Proteins of the RidA family are best known for clearing reactive enamine and imine intermediates from metabolism. The target here is a RidA family protein from Phycisphaerales, and the site in question poses a problem of mixed chemistry. One helix offers a greasy patch, F51, L52, M55 and Y56, that invites nonpolar side chains. The same helix continues into charged ground at D59, K60, E62 and E66, while E97 stands on another helix and H45, E48 and S49 lie in a loop nearby. A binder must bury oil and answer acid within a few residues of each other.

Target sequence: MPHQRQRVLTGTTWEERNGYARAVRVGPFVYVSGTIAADEAGNIHAPESTFLQTMYALDKIEGALEKLGATKRDVVRTRIFVKHIRNQDDAGRAHLEFFGDLMPCCTMLEVSALASPMALVEIEVDAVIAAELPGG

The binder is a nanobody, a single antibody domain that reaches its target mostly through three loops, CDR1, CDR2 and CDR3. Its residues are numbered sequentially along the chain.

Starting binder sequence: QVQLQESGGGLVQAGGSLRLSCAASGTIRNVLFEGWYRQAPGKEREFVATITAGGTTYYADSVKGRFTISRDNAKNTVYLQMNSLKPEDTAVYYCAVIGRPDYGPDYWGQGTQVTVSS

Computed backbone of the complex, before any changes:
């Protein structure tokens, strides 16, 4: 039987304008949209720091996961899109601090542009709530 | 409402040192970062130093090796030790507490002036 689709909406103009949710859950599977370090007013936190933006974005992702009954322990894959590859170590340090020994799969790529000109990083995640998978 | 109060600013000769303090008037929950920002006349506010909730420190390239951020949890106070000061460090320094998104607000101090003479 198909599972109900649960969504997280944060009320941004981007969500309404472009028809997407911050996060979606179907059964044990949770997907969080590309997330940048934008605050409630839409301003990018710490425009000069990839490390701080990565930490901020990951915390927003954690909030979205928690609203859907998941935690960072359920994350199986991260994709990190950086504006400047020379800052990969700053993004990586933030990723390590956030995930520690959880060690999700990770892809990190340089991109030519992000949708917000002050954004240095955008992150999406996939999660699986393993406790809700069938036993056999 | 919690307030942040900076102290320790002032006038100092190039090469000198200052220690800034940021005391919170109450308990702040759901903190993501605690740190220092600065704004020179005619410039945008810029990041200086932060300490994460987990205790990791991070510095702007312009201050690495010269500035040290630290926290005294017993006193609910964050410090910025500024050594080898340069005229370009002249600015109003703001203490900030950045709340976890969706869980709490950001808090900013009123600022303290640091002036470095040549």
């Amino acid at each position: 039987m198909p599972h109900q689709r649960q969504r997280v909406l944060t009320g941004t103009t981007w969500e309404e304008r472009n028809g997407y949710a911050r996060a979606v859950r179907v059964g044990p599977f949770v997907y969080v949209s590309g997330t940048i370090a934008a605050d409630e007013a839409g301003n990018i936190h710490a425009p000069e720091s990839t490390f701080l933006q990565t930490m901020y974005a990951l915390d927003k992702i954690e909030g979205a996961l928690e609203k859907l009954g998941a935690t960072k322990r359920d994350v199986v894959r991260t994709r990190i899109f950086v504006k400047h590859i020379r800052n990969q170590d700053d993004a990586g340090r933030a990723h390590l601090e956030f995930f520690g020994d959880l060690m999700p799969c990770c892809t990190m790529l340089e991109v030519s542009a992000l949708a917000s000109p002050m954004a240095l990083v955008e992150i999406e995640v996939d999660a699986v709530i393993a406790a809700e998978l069938p036993g056999g | 409402q919690v307030q942040l109060q900076e102290s320790g600013g002032g006038l100092v000769q190039a090469g000198g040192s200052l220690r800034l303090s940021c005391a919170a008037s109450g308990t702040i929950r759901n903190v993501l970062f605690e740190g220092w920002y600065r704004q020179a006349p005619g410039k945008e506010r810029e990041f200086v130093a932060t300490i994460t909730a987990g205790g990791t420190t991070y510095y702007a390239d312009s201050v690495k090796g010269r500035f040290t951020i630290s926290r005294d949890n017993a006193k609910n106070t964050v410090y910025l030790q500024m050594n080898s000061l340069k005229p370009e460090d002249t600015a109003v320094y703001y203490c900030a507490v950045i709340g976890r998104p969706d869980y709490g607000p950001d808090y900013w101090g009123q600022g303290t002036q640091v002036t470095v003479s040549s």

Every complex described here was modelled, and every binding outcome was predicted from such models; nothing was measured. In the starting model, L32 and F33 of CDR1 covered the greasy patch, CDR2 lay toward F51 and E97, and CDR3 met the charged stretch. Each trial below altered the parent sequence, meaning the best design reached by that point.

Trial 1 tested L32I, in CDR1. The swap was predicted to be strongly destabilizing for binding, so the parent sequence stayed as it was. In the parent, L32 rested against the target's Y56 and D59. Isoleucine is just as greasy and has the same number of atoms, but it branches closer to the backbone. The model found no reliable placement for the variant, so there were no new contacts to read. The likeliest inference is that this spot is sensitive to side-chain shape, not only to greasiness.

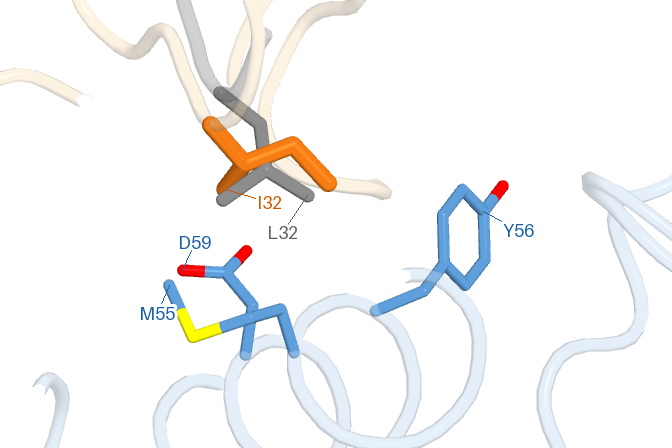
L32I in CDR1, with the old side chain in gray, the new one in orange and the target's M55, Y56 and D59 in blue. Only one of the repeated predictions is pictured each time, with dashes for its possible hydrogen bonds; some don't hold up in repeat predictions, and the text doesn't count them.

Trial 2 tested D102E, in CDR3. With this swap, the predicted affinity of the binder for the target fell a long way, and the parent sequence was kept. D102 had formed a salt bridge with the target's K67 while sitting uncomfortably near E40, a residue of the same charge. Glutamate keeps the negative charge and adds one carbon of length. No dependable pose emerged, but since the charge was unchanged, the extra length is the natural suspect.

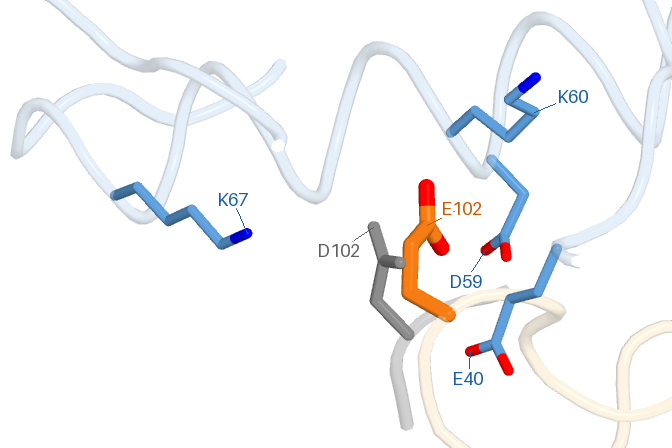
D102E in CDR3, near the target's E40, D59, K60 and K67.

Trial 3 paired L32I in CDR1 with Y103E in CDR3. Binding was evaluated for the pair, which was predicted to hurt it badly; the parent sequence did not change. Y103 had lain against G63 and hydrogen-bonded to E66 of the target. Glutamate would bring a negative charge toward the negative E66, an unpromising match. Yet L32I alone had already been predicted to do severe damage, so this result cannot show what Y103E contributed, and the model gave no trustworthy contacts for either residue.

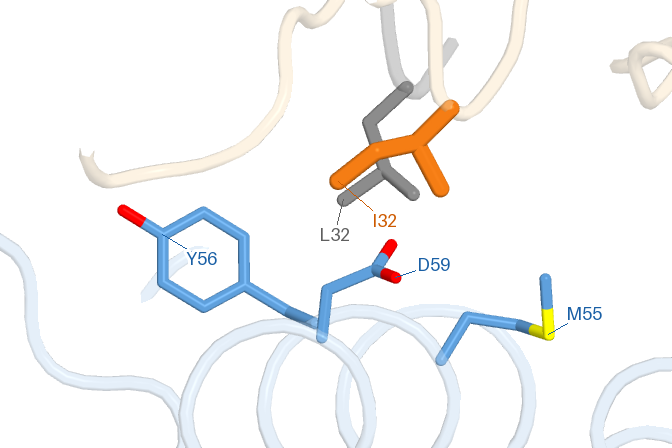
L32I in CDR1, the half of the double swap shown here, near the target's M55, Y56 and D59.

Trial 4 tested G54R, in CDR2. With it, the binder likely ranked above the parent sequence, and R54 was carried forward. Glycine has no side chain and had made only glancing contact with the target's E97. The arginine side chain lay against E97 and hydrogen-bonded to its backbone. A long, positively charged side chain beside an acidic residue is a sensible match, and the new contacts probably account for the predicted gain.

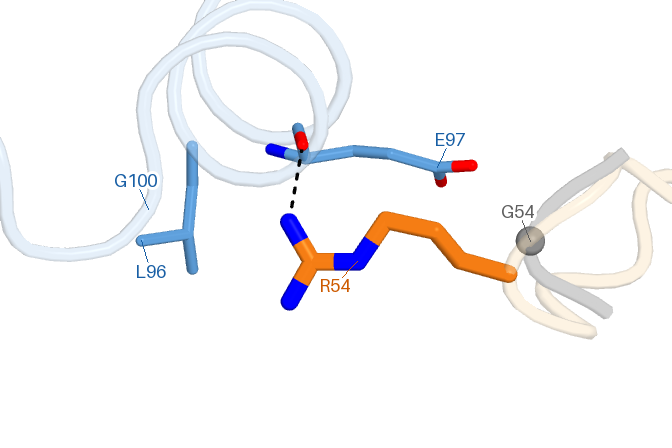
G54R in CDR2, near the target's L96, E97 and G100.

Trial 5 paired L32N in CDR1 with P101M in CDR3. The pair was predicted to be strongly destabilizing for binding, and the parent sequence, now carrying R54, was retained. L32 had covered Y56 and D59, and P101 had covered Y56, D59 and K60. Asparagine puts a polar group where a greasy one had been, which may well be costly, whereas methionine is nonpolar but long and flexible. Neither residue could be placed with confidence, and the two effects cannot be separated.

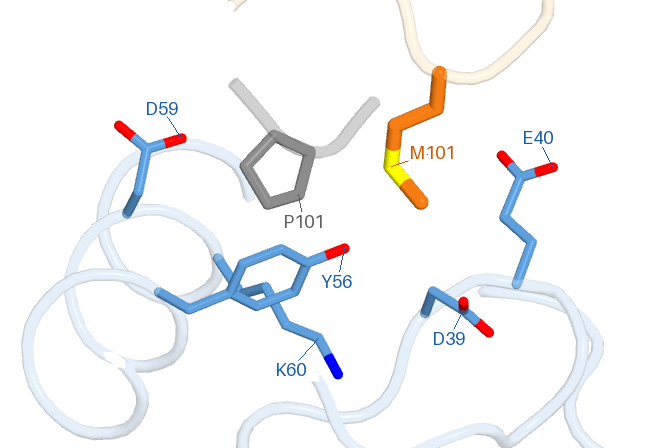
P101M in CDR3, laid onto the earlier design's pose, near the target's D39, E40, Y56, D59 and K60.

Trial 6 paired D102W with Y103N, neighbors in CDR3. With both in place, the predicted affinity fell, though less drastically than in the trials where the pose was lost, and neither swap was kept. W102 made broad new contact with the target's T10, K60, G63, A64 and K67 and hydrogen-bonded to the backbone of K60. N103, by contrast, held nothing steadily, so the old contact with G63 and the hydrogen bond to E66 were gone. One reading is that the tryptophan's added surface did not repay those losses, but the swaps were not tested apart.

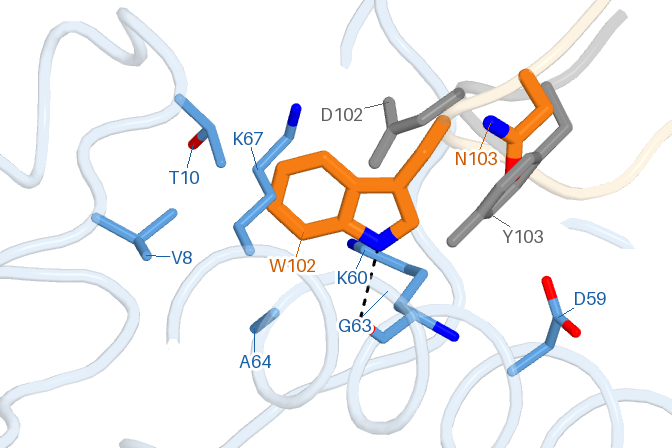
D102W and Y103N in CDR3, near the target's V8, T10, D59, K60, G63, A64 and K67.

Trial 7 paired T56V with Y58F, both in CDR2. Binding was evaluated for the pair, which was predicted to hurt it, and the parent sequence stood. T56 had hydrogen-bonded to the target's E97, and Y58 to D90. Each swap removed a hydroxyl group, and both bonds disappeared, although V56 still touched E97 and F58 still lay against F51 and D90. T52 also lost its hydrogen bond to E97, while R54 gained a salt bridge there. The predicted decline probably reflects lost polar contacts, without showing which of them mattered.

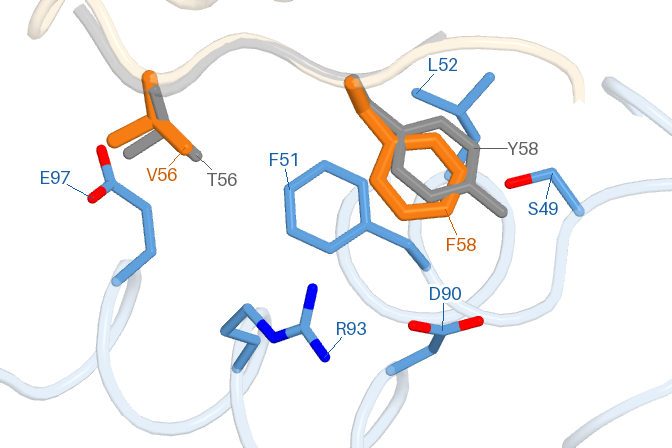
T56V and Y58F in CDR2, near the target's S49, F51, L52, D90, R93 and E97.

Trial 8 paired F33V in CDR1 with Y103L in CDR3. With both, the binder likely ranked far below the parent sequence, which remained in use. F33 had covered the target's L52 and M55 with its aromatic ring, and Y103 had kept its hydrogen bond to E66. Valine is nonpolar but much smaller, and leucine cannot hydrogen-bond through its side chain. Each swap therefore gave something up, but the model offered no secure pose and no means of dividing the blame.

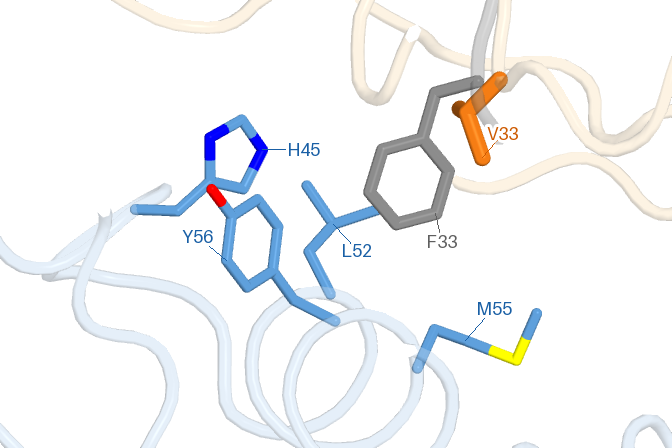
F33V in CDR1, laid onto the earlier design's pose, near the target's H45, L52, M55 and Y56.

Trial 9 paired R54Q in CDR2 with I98N in CDR3. The pair was predicted to be strongly destabilizing for binding, so R54 and I98 both stayed. R54 had lain against E97 and hydrogen-bonded to its backbone; I98 had rested on the target's H45. Glutamine loses arginine's positive charge, and asparagine replaces a greasy side chain with a polar one. Either change could plausibly do harm, but with no confident model of the variant, the cause stays open.

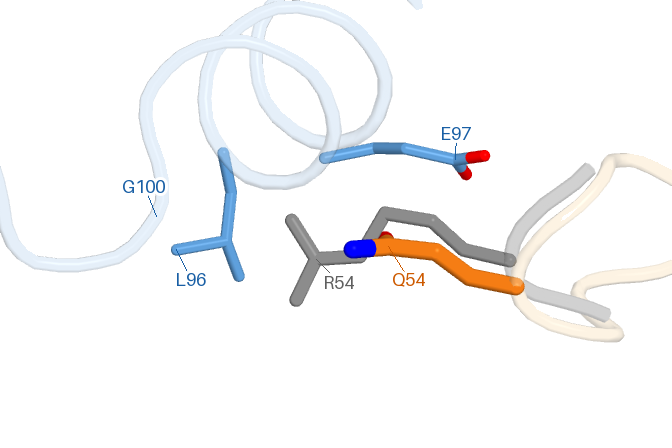
R54Q in CDR2, laid onto the earlier design's pose, near the target's L96, E97 and G100.

Trial 10 paired Y58S in CDR2 with P101I in CDR3. With both, the predicted affinity rose, and the two swaps joined the parent sequence. S58 kept contact with F51 but gave up the hydrogen bond to D90. I101 covered Y56, D59 and K60 as proline had, and its backbone added a hydrogen bond to D59. Elsewhere, L32 reached M55, F47 reached S49 and Y37 hydrogen-bonded to H45, while R54 lost its bond to the backbone of E97 and Y103 its contact with G63. The gain may reflect this wider resettling; the pair does not reveal which swap drove it.

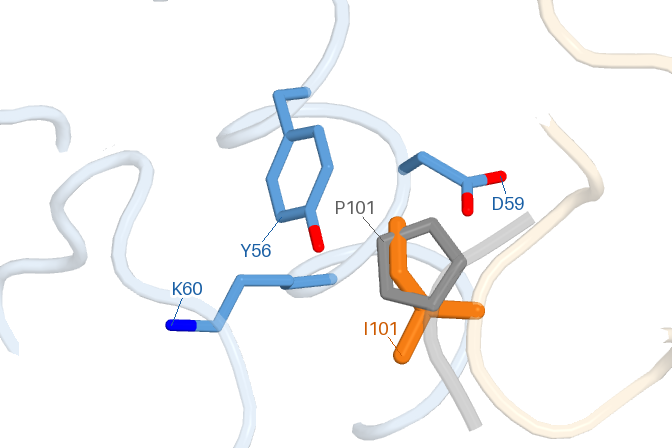
P101I in CDR3, near the target's Y56, D59 and K60.

Trial 11 tested A53P, in CDR2. Binding was evaluated for this swap, which was predicted to help, and P53 was carried forward. Neither the alanine nor the proline made any steady contact with the target, so the contacts do not explain the improvement. Proline does restrict the backbone, and an effect on the loop itself is possible, but nothing in the interface demonstrates it.

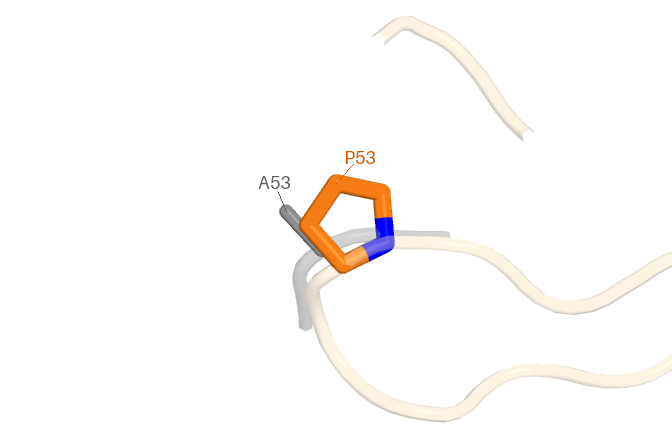
A53P in CDR2, where no target residue is close enough to be drawn.

Trial 12 paired L32V in CDR1 with R100N in CDR3. With both, the binder likely ranked far below the parent sequence, which was left unaltered. L32 by now touched M55, Y56 and D59, and R100 formed salt bridges with D59 and E62. Valine is smaller than leucine, and asparagine carries no charge with which to answer two acids. Both losses look expensive, but the variant had no reliable pose, and the swaps came together.

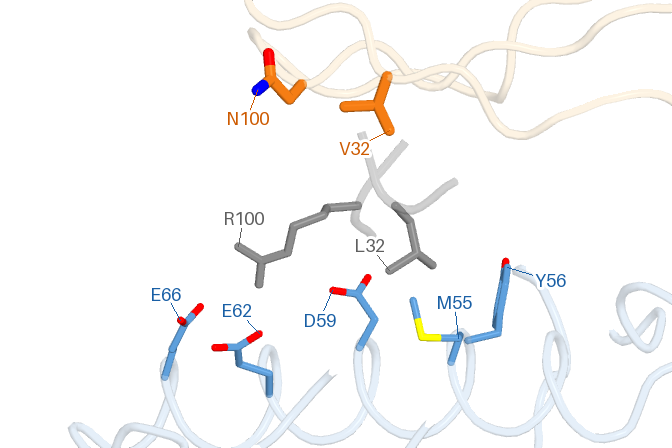
L32V in CDR1 and R100N in CDR3, laid onto the earlier design's pose, near the target's M55, Y56, D59, E62 and E66.

Trial 13 paired F33Y in CDR1 with R54G in CDR2. The pair was predicted to be roughly neutral for binding, and the parent sequence was not replaced. Y33 stayed against H45 and L52 and gained a hydrogen bond to H45, but lost its contact with M55. G54 scarcely met E97. Y37 gave up its bond to H45, I98 its contact there, and D102 its salt bridge with K67. Gains and losses may have offset one another, though the contacts alone cannot prove it.

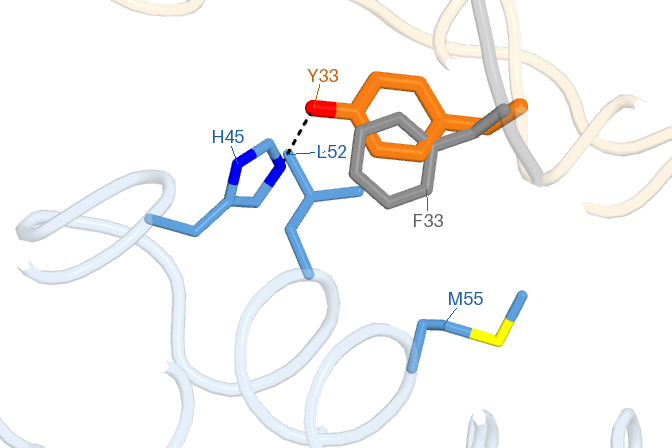
F33Y in CDR1, near the target's H45, L52 and M55.

Trial 14 paired F33Y, again, with Y103K in CDR3. With both, the predicted affinity rose, and both swaps entered the parent sequence. Y33 made the same contacts with H45 and L52 as before. At 103, a hydrogen bond to E66 gave way to a salt bridge, lysine's positive charge facing the glutamate's negative one. That match probably helped, although Y103K was never tried without F33Y. The improvement came even though D102 lost its salt bridge with K67 and again sat near E40.

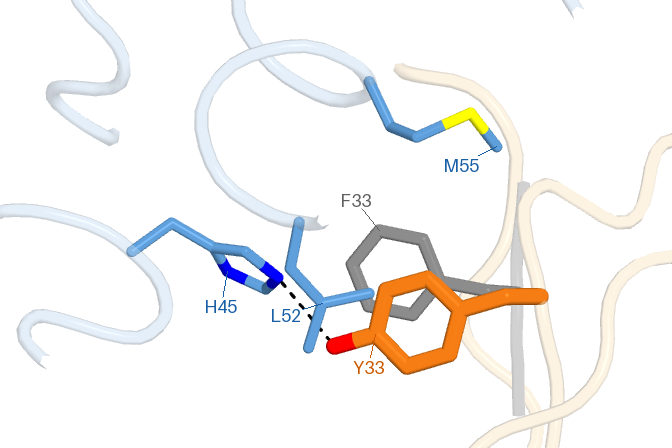
F33Y in CDR1, near the target's H45, L52 and M55.

Trial 15 tested I101P, in CDR3, restoring the proline of the starting design. Binding was evaluated for the swap, which was predicted neither to help nor to hurt appreciably, and I101 was kept. Proline covered the same Y56, D59 and K60 but lost the backbone hydrogen bond to D59, as expected of a residue whose backbone nitrogen carries no hydrogen. That bond therefore seems to have counted for little in this setting.

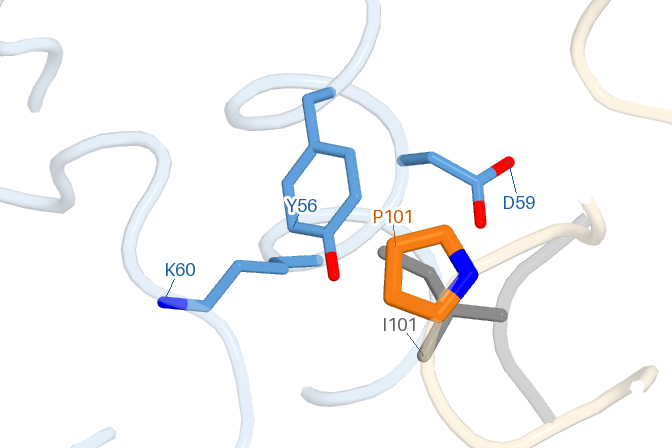
I101P in CDR3, near the target's Y56, D59 and K60.

The best design overall was the parent sequence established in trial 14, predicted to bind far better than the starting one. It carries F33Y, A53P, G54R, Y58S, P101I and Y103K.

Best binder sequence: QVQLQESGGGLVQAGGSLRLSCAASGTIRNVLYEGWYRQAPGKEREFVATITPRGTTSYADSVKGRFTISRDNAKNTVYLQMNSLKPEDTAVYYCAVIGRIDKGPDYWGQGTQVTVSS

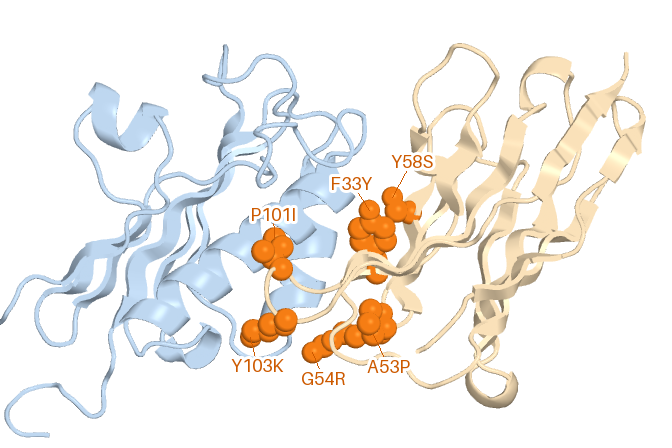
The whole complex, with the target in pale blue, the binder in pale orange and the side chains that differ from the starting design as orange spheres.

Taken together, the predictions favor a binder that keeps a snug greasy contact at the center and places positive charge around it. Position 32, against M55, Y56 and D59, favors leucine: isoleucine alone was predicted to be severely harmful, and valine and asparagine each appeared in pairs that fared as badly. Position 33, over L52 and H45, appears to suit an aromatic side chain, with tyrosine acceptable; the smaller valine was tried only in a failing pair.

Facing the acids, R100 meets D59 and E62, and K103 meets E66. Both pairings make good chemical sense, though neither was isolated. At 103, glutamate, asparagine and leucine all appeared in losing pairs. Arginine at 54 helped when introduced alone beside E97, yet its later removal alongside F33Y changed little, so its value may depend on the surroundings. T52 and T56 supply hydrogen bonds to E97 that are worth preserving, with the caution that T56V was tested only beside Y58F.

Other positions tolerate more. At 58, serine belonged to an improving pair despite losing the bond to D90, so that bond does not look essential. At 101, proline and isoleucine performed about equally. At 53, proline is favored for reasons the contacts do not show. Position 102 calls for restraint: aspartate sits near E40, but lengthening it to glutamate was predicted to be very damaging, and tryptophan came with a decline. What to avoid, then, is reshaping L32, extending D102, or giving up positive charge opposite the acids without something to replace it.